# Side-chain changes in a nanobody against a CarD-like protein

The target is a CarD-like/TRCF RNAP-interacting domain-containing protein from Lachnospiraceae.

Target sequence: MKTYHIGEKVVHCPEGVCEVEDICQIEMNKIKKYYYRLKPIQSNVKVVYIPIDKIEMHVRPLKTKQELEKIFCIEPEEQLICYRNPQKRMDIQNQAVREDDAVMLIQLIKMYRRKRQKNHISLGDARWLKEAECYLFSEMSEVLECDYNFLLQCAQYNQKIECA

Starting nanobody, numbered sequentially along the chain: DVQLVESGGGLVQPGGSLRLSCAASESNLSDYIMAWYRQGPGEQRELVAVIFSSGITIYADSVKGRFTISRDNAKNMVYLLMSNLRPEDTAVYYCNRNNRLPWGQGTQVTVSS

A model of the two together, with the target as the first chain:
């Protein structure tokens, strides 16, 4: 049984890092239940309510500094393909978020940010990109103790990543 | 308070090299993400290079392959080795802890024939 305390940081899919603001009782359809009230740190969403009994379906602990630095250094593979078919793109995008696939997420984020510098991307891809960035980079910003916009800048440069 | 001091700038011909140094007065730099920025005349400050606490490095496209960021934990120093310098690299260069500290005076790099 996993419980979180007020003031604790957690990762919500897709809102990214949240702080547990409260544990409160809410009546919906004349049924009273206990909820976690989560406040996303980076998202435009002001609050997320999750029933106590479903918390593990929606949140996880933050990854370690070492894990996140390794993830951030991953560059898009040459065979990573931006499909012309919007349905195929959306399926890949949704699967990456649903499965919490950080390796795929960082690659797609870098690919779309760099593509947008030179060409238009679709409104759907742009909306997904903003959400994916918020999800992954809010966590990185919190754990790595760096500015969110700093990470956005780093991600869009064509980078030579060298592990010393 | 932590103060960052940049040094090593100067006048150099195109194709030349310089090594910039970043020192901190009161804090151990090895535990932090450190970055070099630059600001050319009439321009906004731009990110140039980043070094993570793990040693992973990231570079802006305009300097990739020519600049190398590094740190020396024993000396508590962060460096920017600049090679094959171009006139467009002319700027005041600053180091910072991922934009979290007050900016120092910077060090001027001028690339001119």
């Amino acid at each position: 049984m996993k419980t979180y305390h007020i003031g604790e940081k957690v990762v919500h899919c897709p809102e990214g890092v949240c702080e547990v603001e409260d544990i409160c009782q809410i009546e919906m359809n004349k049924i009273k239940k206990y909820y976690y009230r989560l406040k996303p740190i980076q998202s435009n969403v002001k609050v997320v309510y999750i029933p106590i009994d479903k918390i593990e379906m929606h949140v996880r602990p933050l990854k370690t500094k070492q894990e996140l630095e390794k993830i951030f250094c991953i560059e898009p593979e040459e065979q990573l393909i931006c499909y012309r078919n919007p349905q195929k793109r959306m399926d890949i995008q949704n699967q990456a978020v649903r499965e919490d696939d950080a390796v795929m997420l960082i690659q797609l984020i870098k690919m779309y940010r760099r593509k947008r510098q030179k060409n238009h991307i679709s409104l759907g891809d742009a909306r997904w990109l903003k959400e994916a960035e918020c999800y992954l980079f809010s966590e990185m910003s919190e754990v790595l103790e760096c500015d969110y916009n700093f990470l956005l800048q780093c991600a869009q440069y064509n980078q030579k990543i060298e592990c010393a | 308070d932590v103060q960052l001091v940049e040094s090593g700038g100067g006048l150099v011909q195109p194709g030349g090299s310089l090594r910039l140094s970043c020192a901190a007065s009161e804090s151990n730099l090895s535990d932090y993400i450190m970055a070099w920025y630059r600001q050319g005349p009439g321009e906004q400050r731009e990110l140039v290079a980043v070094i993570f606490s793990s040693g992973i490095t990231i570079y802006a496209d305009s300097v990739k392959g020519r600049f190398t960021i590094s740190r020396d934990n024993a000396k508590n120093m962060v460096y920017l080795l600049m090679s094959n310098l171009r006139p467009e690299d002319t700027a005041v260069y600053y180091c910072n802890r991922n934009n979290r500290l007050p900016w120092g005076q910077g060090t001027q790099v001028t690339v001119s024939s």

All structures and binding outcomes here are computed predictions, with no experimental measurements behind them.

## 1. F52K

The nanobody's F52, in CDR2, rests against E69 and F72 on a target helix. Predicted binding strength for the F52K variant is far lower than for the parent sequence. The variant cannot be placed reliably, so its contacts are unknown, but a flexible, charged lysine probably replaces the aromatic packing poorly, even near an acidic residue.

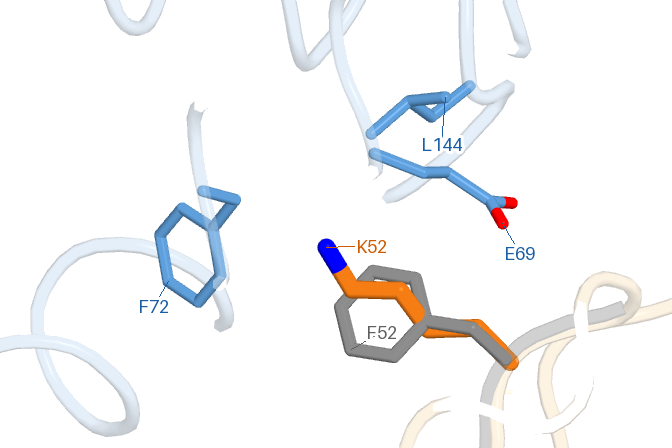
F52K laid onto the parent's pose, with the old side chain gray, the new one orange, and target E69, F72 and L144 blue. In every panel, a dashed line is a polar contact in that particular model; the description keeps to bonds found in a majority of the models.

## 2. T57Q

T57 in CDR2 makes a backbone-to-backbone hydrogen bond with target E162. T57Q appears inconsequential for predicted binding and is not kept. The glutamine only grazes target K160 and E162, and binder K64 loses its contact with target Q159, suggesting that this part of the interface tolerates some loosening.

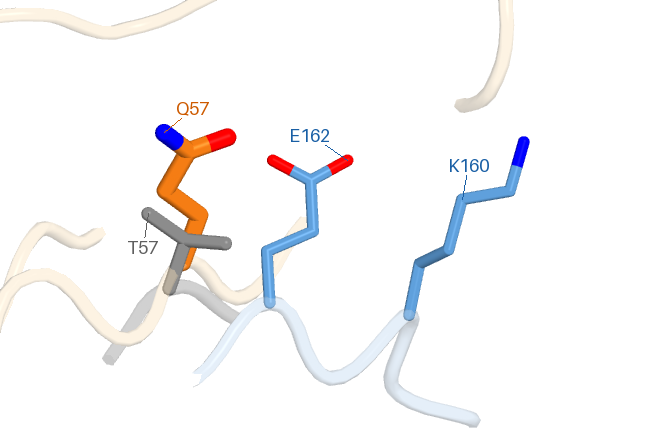
T57Q beside target K160 and E162.

## 3. N98G

In CDR3, N98 hydrogen-bonds to the backbone of target E145 and lies against C146 and F150. Following N98G, the complex is predicted to be far more stable, and this variant becomes the parent sequence.

G98 forms a main-chain hydrogen bond with the backbone of target D147. In CDR2, V50 reaches target C154, while S53 and T57 gain backbone hydrogen bonds to target E69 and K160. Binder I33, L47 and I58 lose contact with target C146, Y157 and F72, respectively. Removing the side chain likely lets the two backbones approach and the whole nanobody resettle.

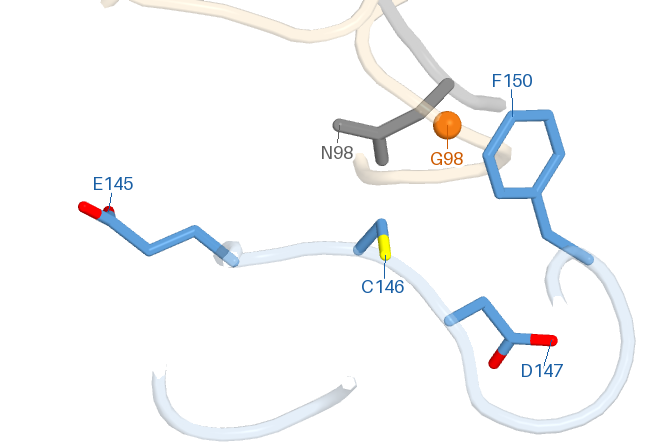
N98G with target E145, C146, D147 and F150.

## 4. R100L

R100 in CDR3 touches target E145 and C146 and hydrogen-bonds to the E145 backbone. For the R100L variant, we'd expect binding on par with the parent's, so arginine stays. Leucine contacts target C146 and D147 without that hydrogen bond, and binder D61 parts from target Y157. Nonpolar contact with the loop may make up for the lost polar interaction.

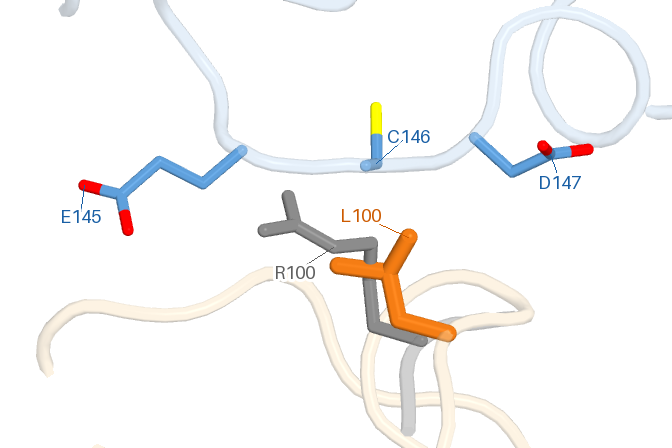
R100L against target E145, C146 and D147.

## 5. T57H

Binder T57 now pairs backbone to backbone with target K160 and also hydrogen-bonds to that backbone through its side chain. T57H is predicted to leave the nanobody about as able to bind, and is set aside. Histidine preserves the main-chain pairing and leans on target E162. As with glutamine, the side chain's identity seems to matter little here.

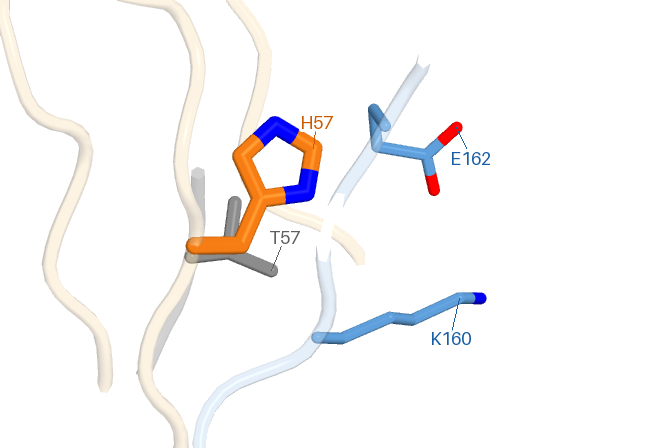
T57H near target K160 and E162.

## 6. N99G

N99 in CDR3 sits against target D147 and hydrogen-bonds to it. Modelled binding strength for the N99G variant is higher than for the parent sequence, and the substitution is carried forward. G99 makes only glancing contact with target D147 and F150, so direct contacts do not explain the gain. A second glycine may let the loop adopt a less strained conformation.

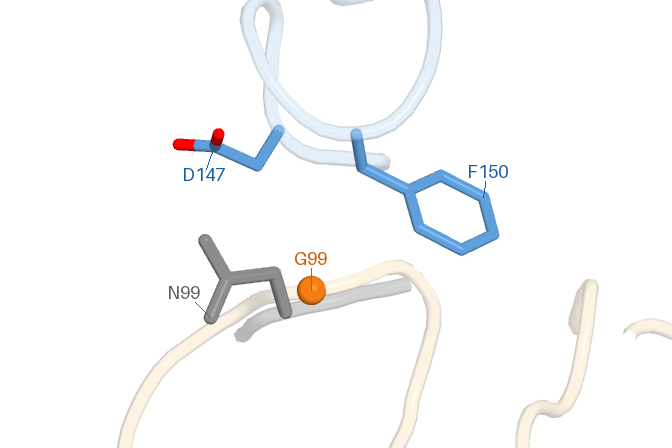
N99G beside target D147 and F150.

## 7. I56M and I58L

In CDR2, I56 touches target C73 and I161, while I58 touches target C154, Y157 and Q159. Together, I56M and I58L appear neutral for computed binding, and neither is retained. Both keep their old partners. M56 adds target E162 and C163, including a backbone hydrogen bond with E162, and L58 adds target I161. These extra contacts lie near the target's C terminus, which may be too mobile to contribute much.

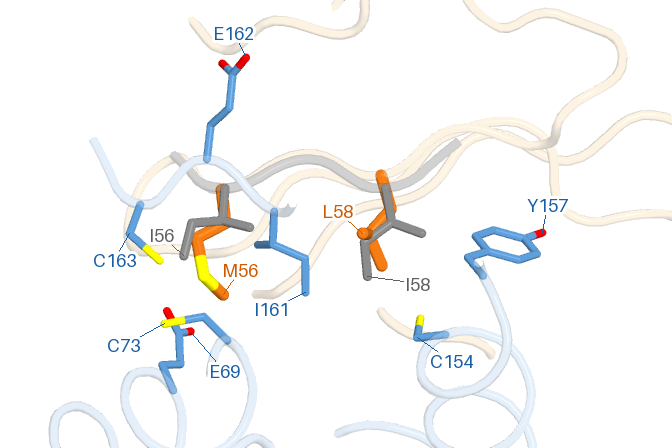
I56M and I58L among target C73, C154, Y157, I161, E162 and C163.

## 8. I33T and S54Y

I33 in CDR1 contacts target L144 and F150, and S54 in CDR2 makes a backbone hydrogen bond to target E69. Following I33T and S54Y, the modelled complex is about equally stable, so the parent sequence stands. T33 keeps target F150 and trades L144 for C146. Y54 retains the backbone bond and lies along target K65, Q66 and E69. The substitutions could each be neutral, or they could cancel.

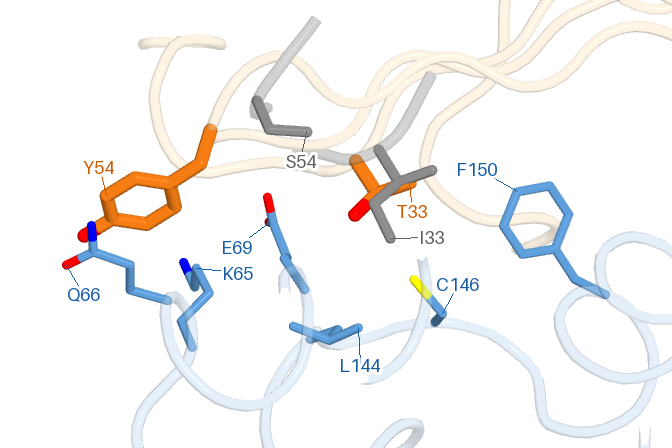
I33T and S54Y with target K65, Q66, E69, L144, C146 and F150.

## 9. G99S

Binder G99 only brushes target D147 and F150. For the G99S variant, we'd expect weaker binding than the parent's, and glycine remains. Serine settles against target D147, and binder Y37 gains contact with target F150. Binder R100 exchanges its hydrogen bond to the target E145 backbone for bonds to S141. With both serine and asparagine trailing glycine, even a small side chain here may disturb how CDR3 sits.

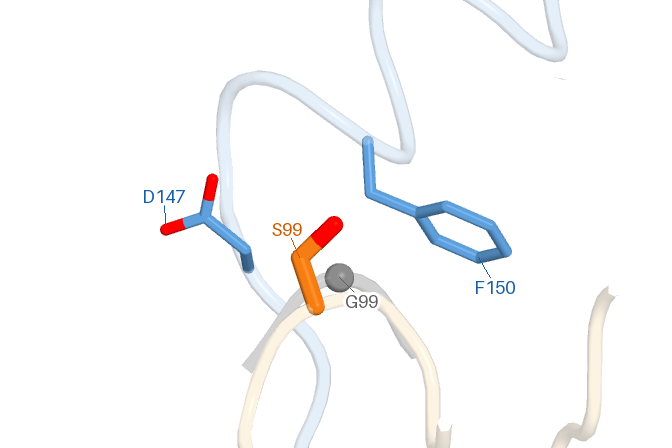
G99S next to target D147 and F150.

## 10. I58L

I58L now comes alone, replacing the binder isoleucine that meets target C154, Y157 and Q159. The variant is predicted to be about as able to bind as the parent sequence, which is unchanged. Leucine keeps only the C154 contact. It reached further when paired with M56, with a similar outcome, so the exact packing of this aliphatic side chain seems unimportant.

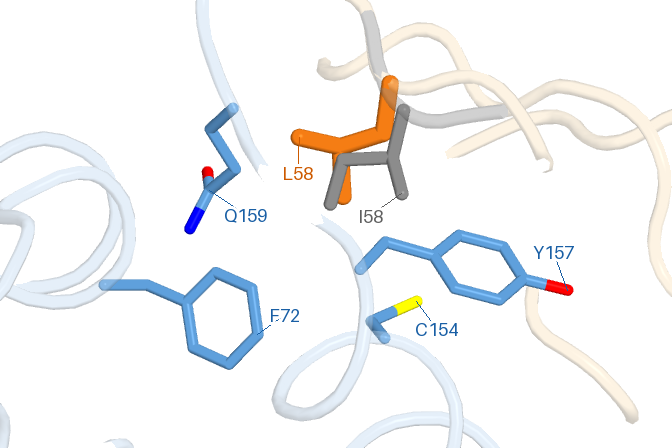
I58L with target F72, C154, Y157 and Q159.

## 11. R100K

Binder R100 now lies along target E145, C146 and D147, with a salt bridge to E145 and a hydrogen bond to its backbone. Predicted binding strength for the R100K variant is roughly level with the parent's, and arginine is retained. Lysine covers the same residues but makes neither polar interaction. Taken with leucine, this suggests that those bonds bring little net benefit, perhaps because water competes for them.

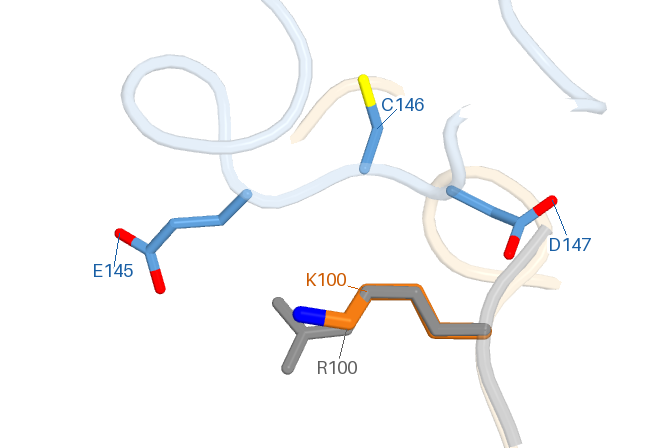
R100K along target E145, C146 and D147.

## 12. I33V and I56F

Binder I33 rests on target L144 and F150, and binder I56 on target C73 and I161. The combination of I33V and I56F appears beneficial to predicted binding, and both enter the parent sequence.

V33 contacts target C146 and F150, F56 keeps only target C73, and binder I58 regains target F72. A smaller residue at one site and a larger one at the other may seat the nanobody better against the helices, but neither can be credited alone.

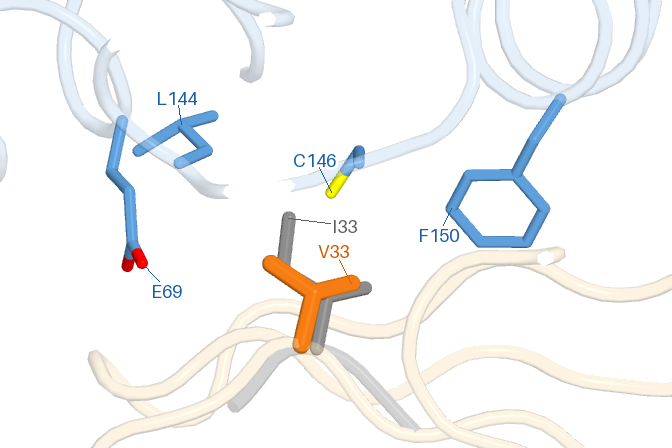
I33V with target E69, L144, C146 and F150.

## 13. F56I and R100L

Binder F56 touches target C73, while R100 runs along target E145 to D147, making its polar bonds to E145. Following F56I and R100L, the complex is predicted to be less stable, and the pair is dropped.

I56 still touches C73, and L100 keeps C146 and D147 but loses E145. Binder V33 leaves target C146, and binder Y59 and K64 lose hydrogen bonds to target Q159 and N158. Because R100L was neutral earlier, suspicion falls on the loss of the ring, although that comparison used a different parent.

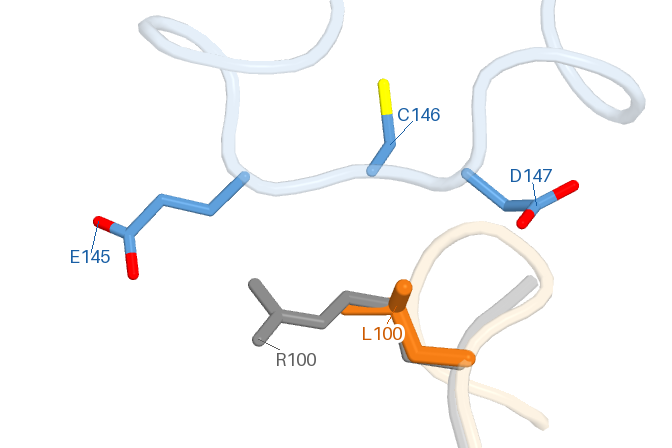
R100L beside target E145, C146 and D147.

## 14. G98F

Binder G98 holds the backbone-to-backbone hydrogen bond with target D147. For the G98F variant, we'd expect far weaker binding than the parent's, so glycine stays.

The ring contacts target C146, F150, L151 and C154, but the backbone bond disappears, and binder V33, A35 and L47 all lose F150. New polar bonds from binder R97 to target E145, and from R100 to target S141 and C146, do not compensate. The phenylalanine probably wedges the surfaces apart, consistent with asparagine also being too bulky here.

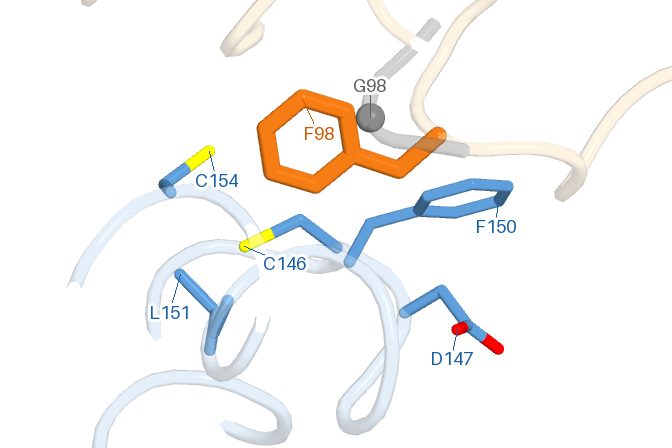
G98F among target C146, D147, F150, L151 and C154.

## 15. S54T and F56I

Binder S54 hydrogen-bonds to target E69 through both backbone and side chain, and F56 lies against target C73. S54T with F56I is predicted to leave the nanobody less able to bind, and neither is adopted. T54 preserves the bonds and adds packing against E69, while I56 still meets C73, so the contacts offer no clear explanation. Both variants that restore I56 fare worse, which points to a preference for phenylalanine without isolating it.

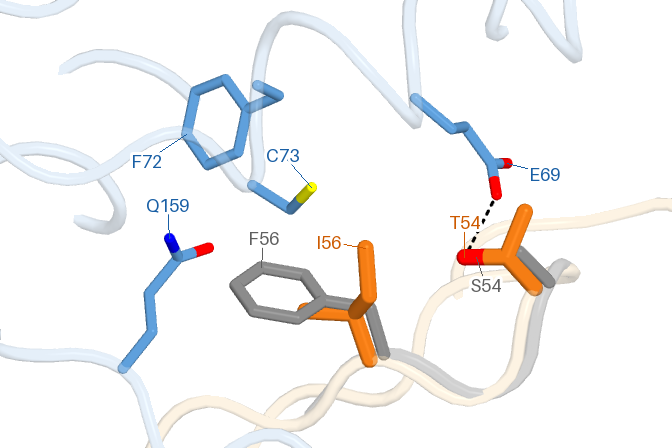
S54T and F56I with target E69, F72, C73 and Q159.

## The resulting design

The best design carries I33V, I56F, N98G and N99G. It has a confidently modelled interface and is predicted to bind far better than the starting nanobody.

Final sequence: DVQLVESGGGLVQPGGSLRLSCAASESNLSDYVMAWYRQGPGEQRELVAVIFSSGFTIYADSVKGRFTISRDNAKNMVYLLMSNLRPEDTAVYYCNRGGRLPWGQGTQVTVSS

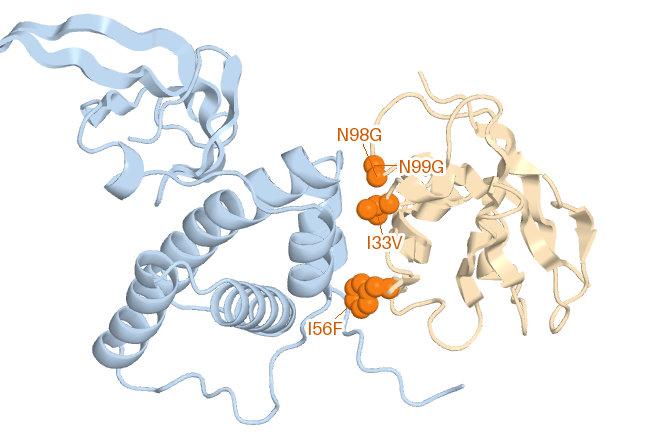
The final complex, with the target pale blue, the binder pale orange, and side chains that differ from the start as orange spheres.

## What this target wants from a binder

The predictions most clearly favor glycine at binder positions 98 and 99, where CDR3 meets the target's E145 to D147 loop and G98 pairs with its backbone. Next to this, target F150 is covered by the aliphatic side chains of binder V33, A35, L47 and V50.

In CDR2, the favored design places aromatic F52 against target E69 and F72, with serines 53 and 54 hydrogen-bonding to E69. Phenylalanine at 56, over target C73, is favored in combination with V33, and position 58 accepts isoleucine or leucine. Positions 57 and 100 tolerate each substitution tried there singly.

The predictions argue against lysine at 52, asparagine or serine at 99, and above all bulk at 98. They favor a close backbone fit and undisturbed packing around target F150 over simply adding contacts.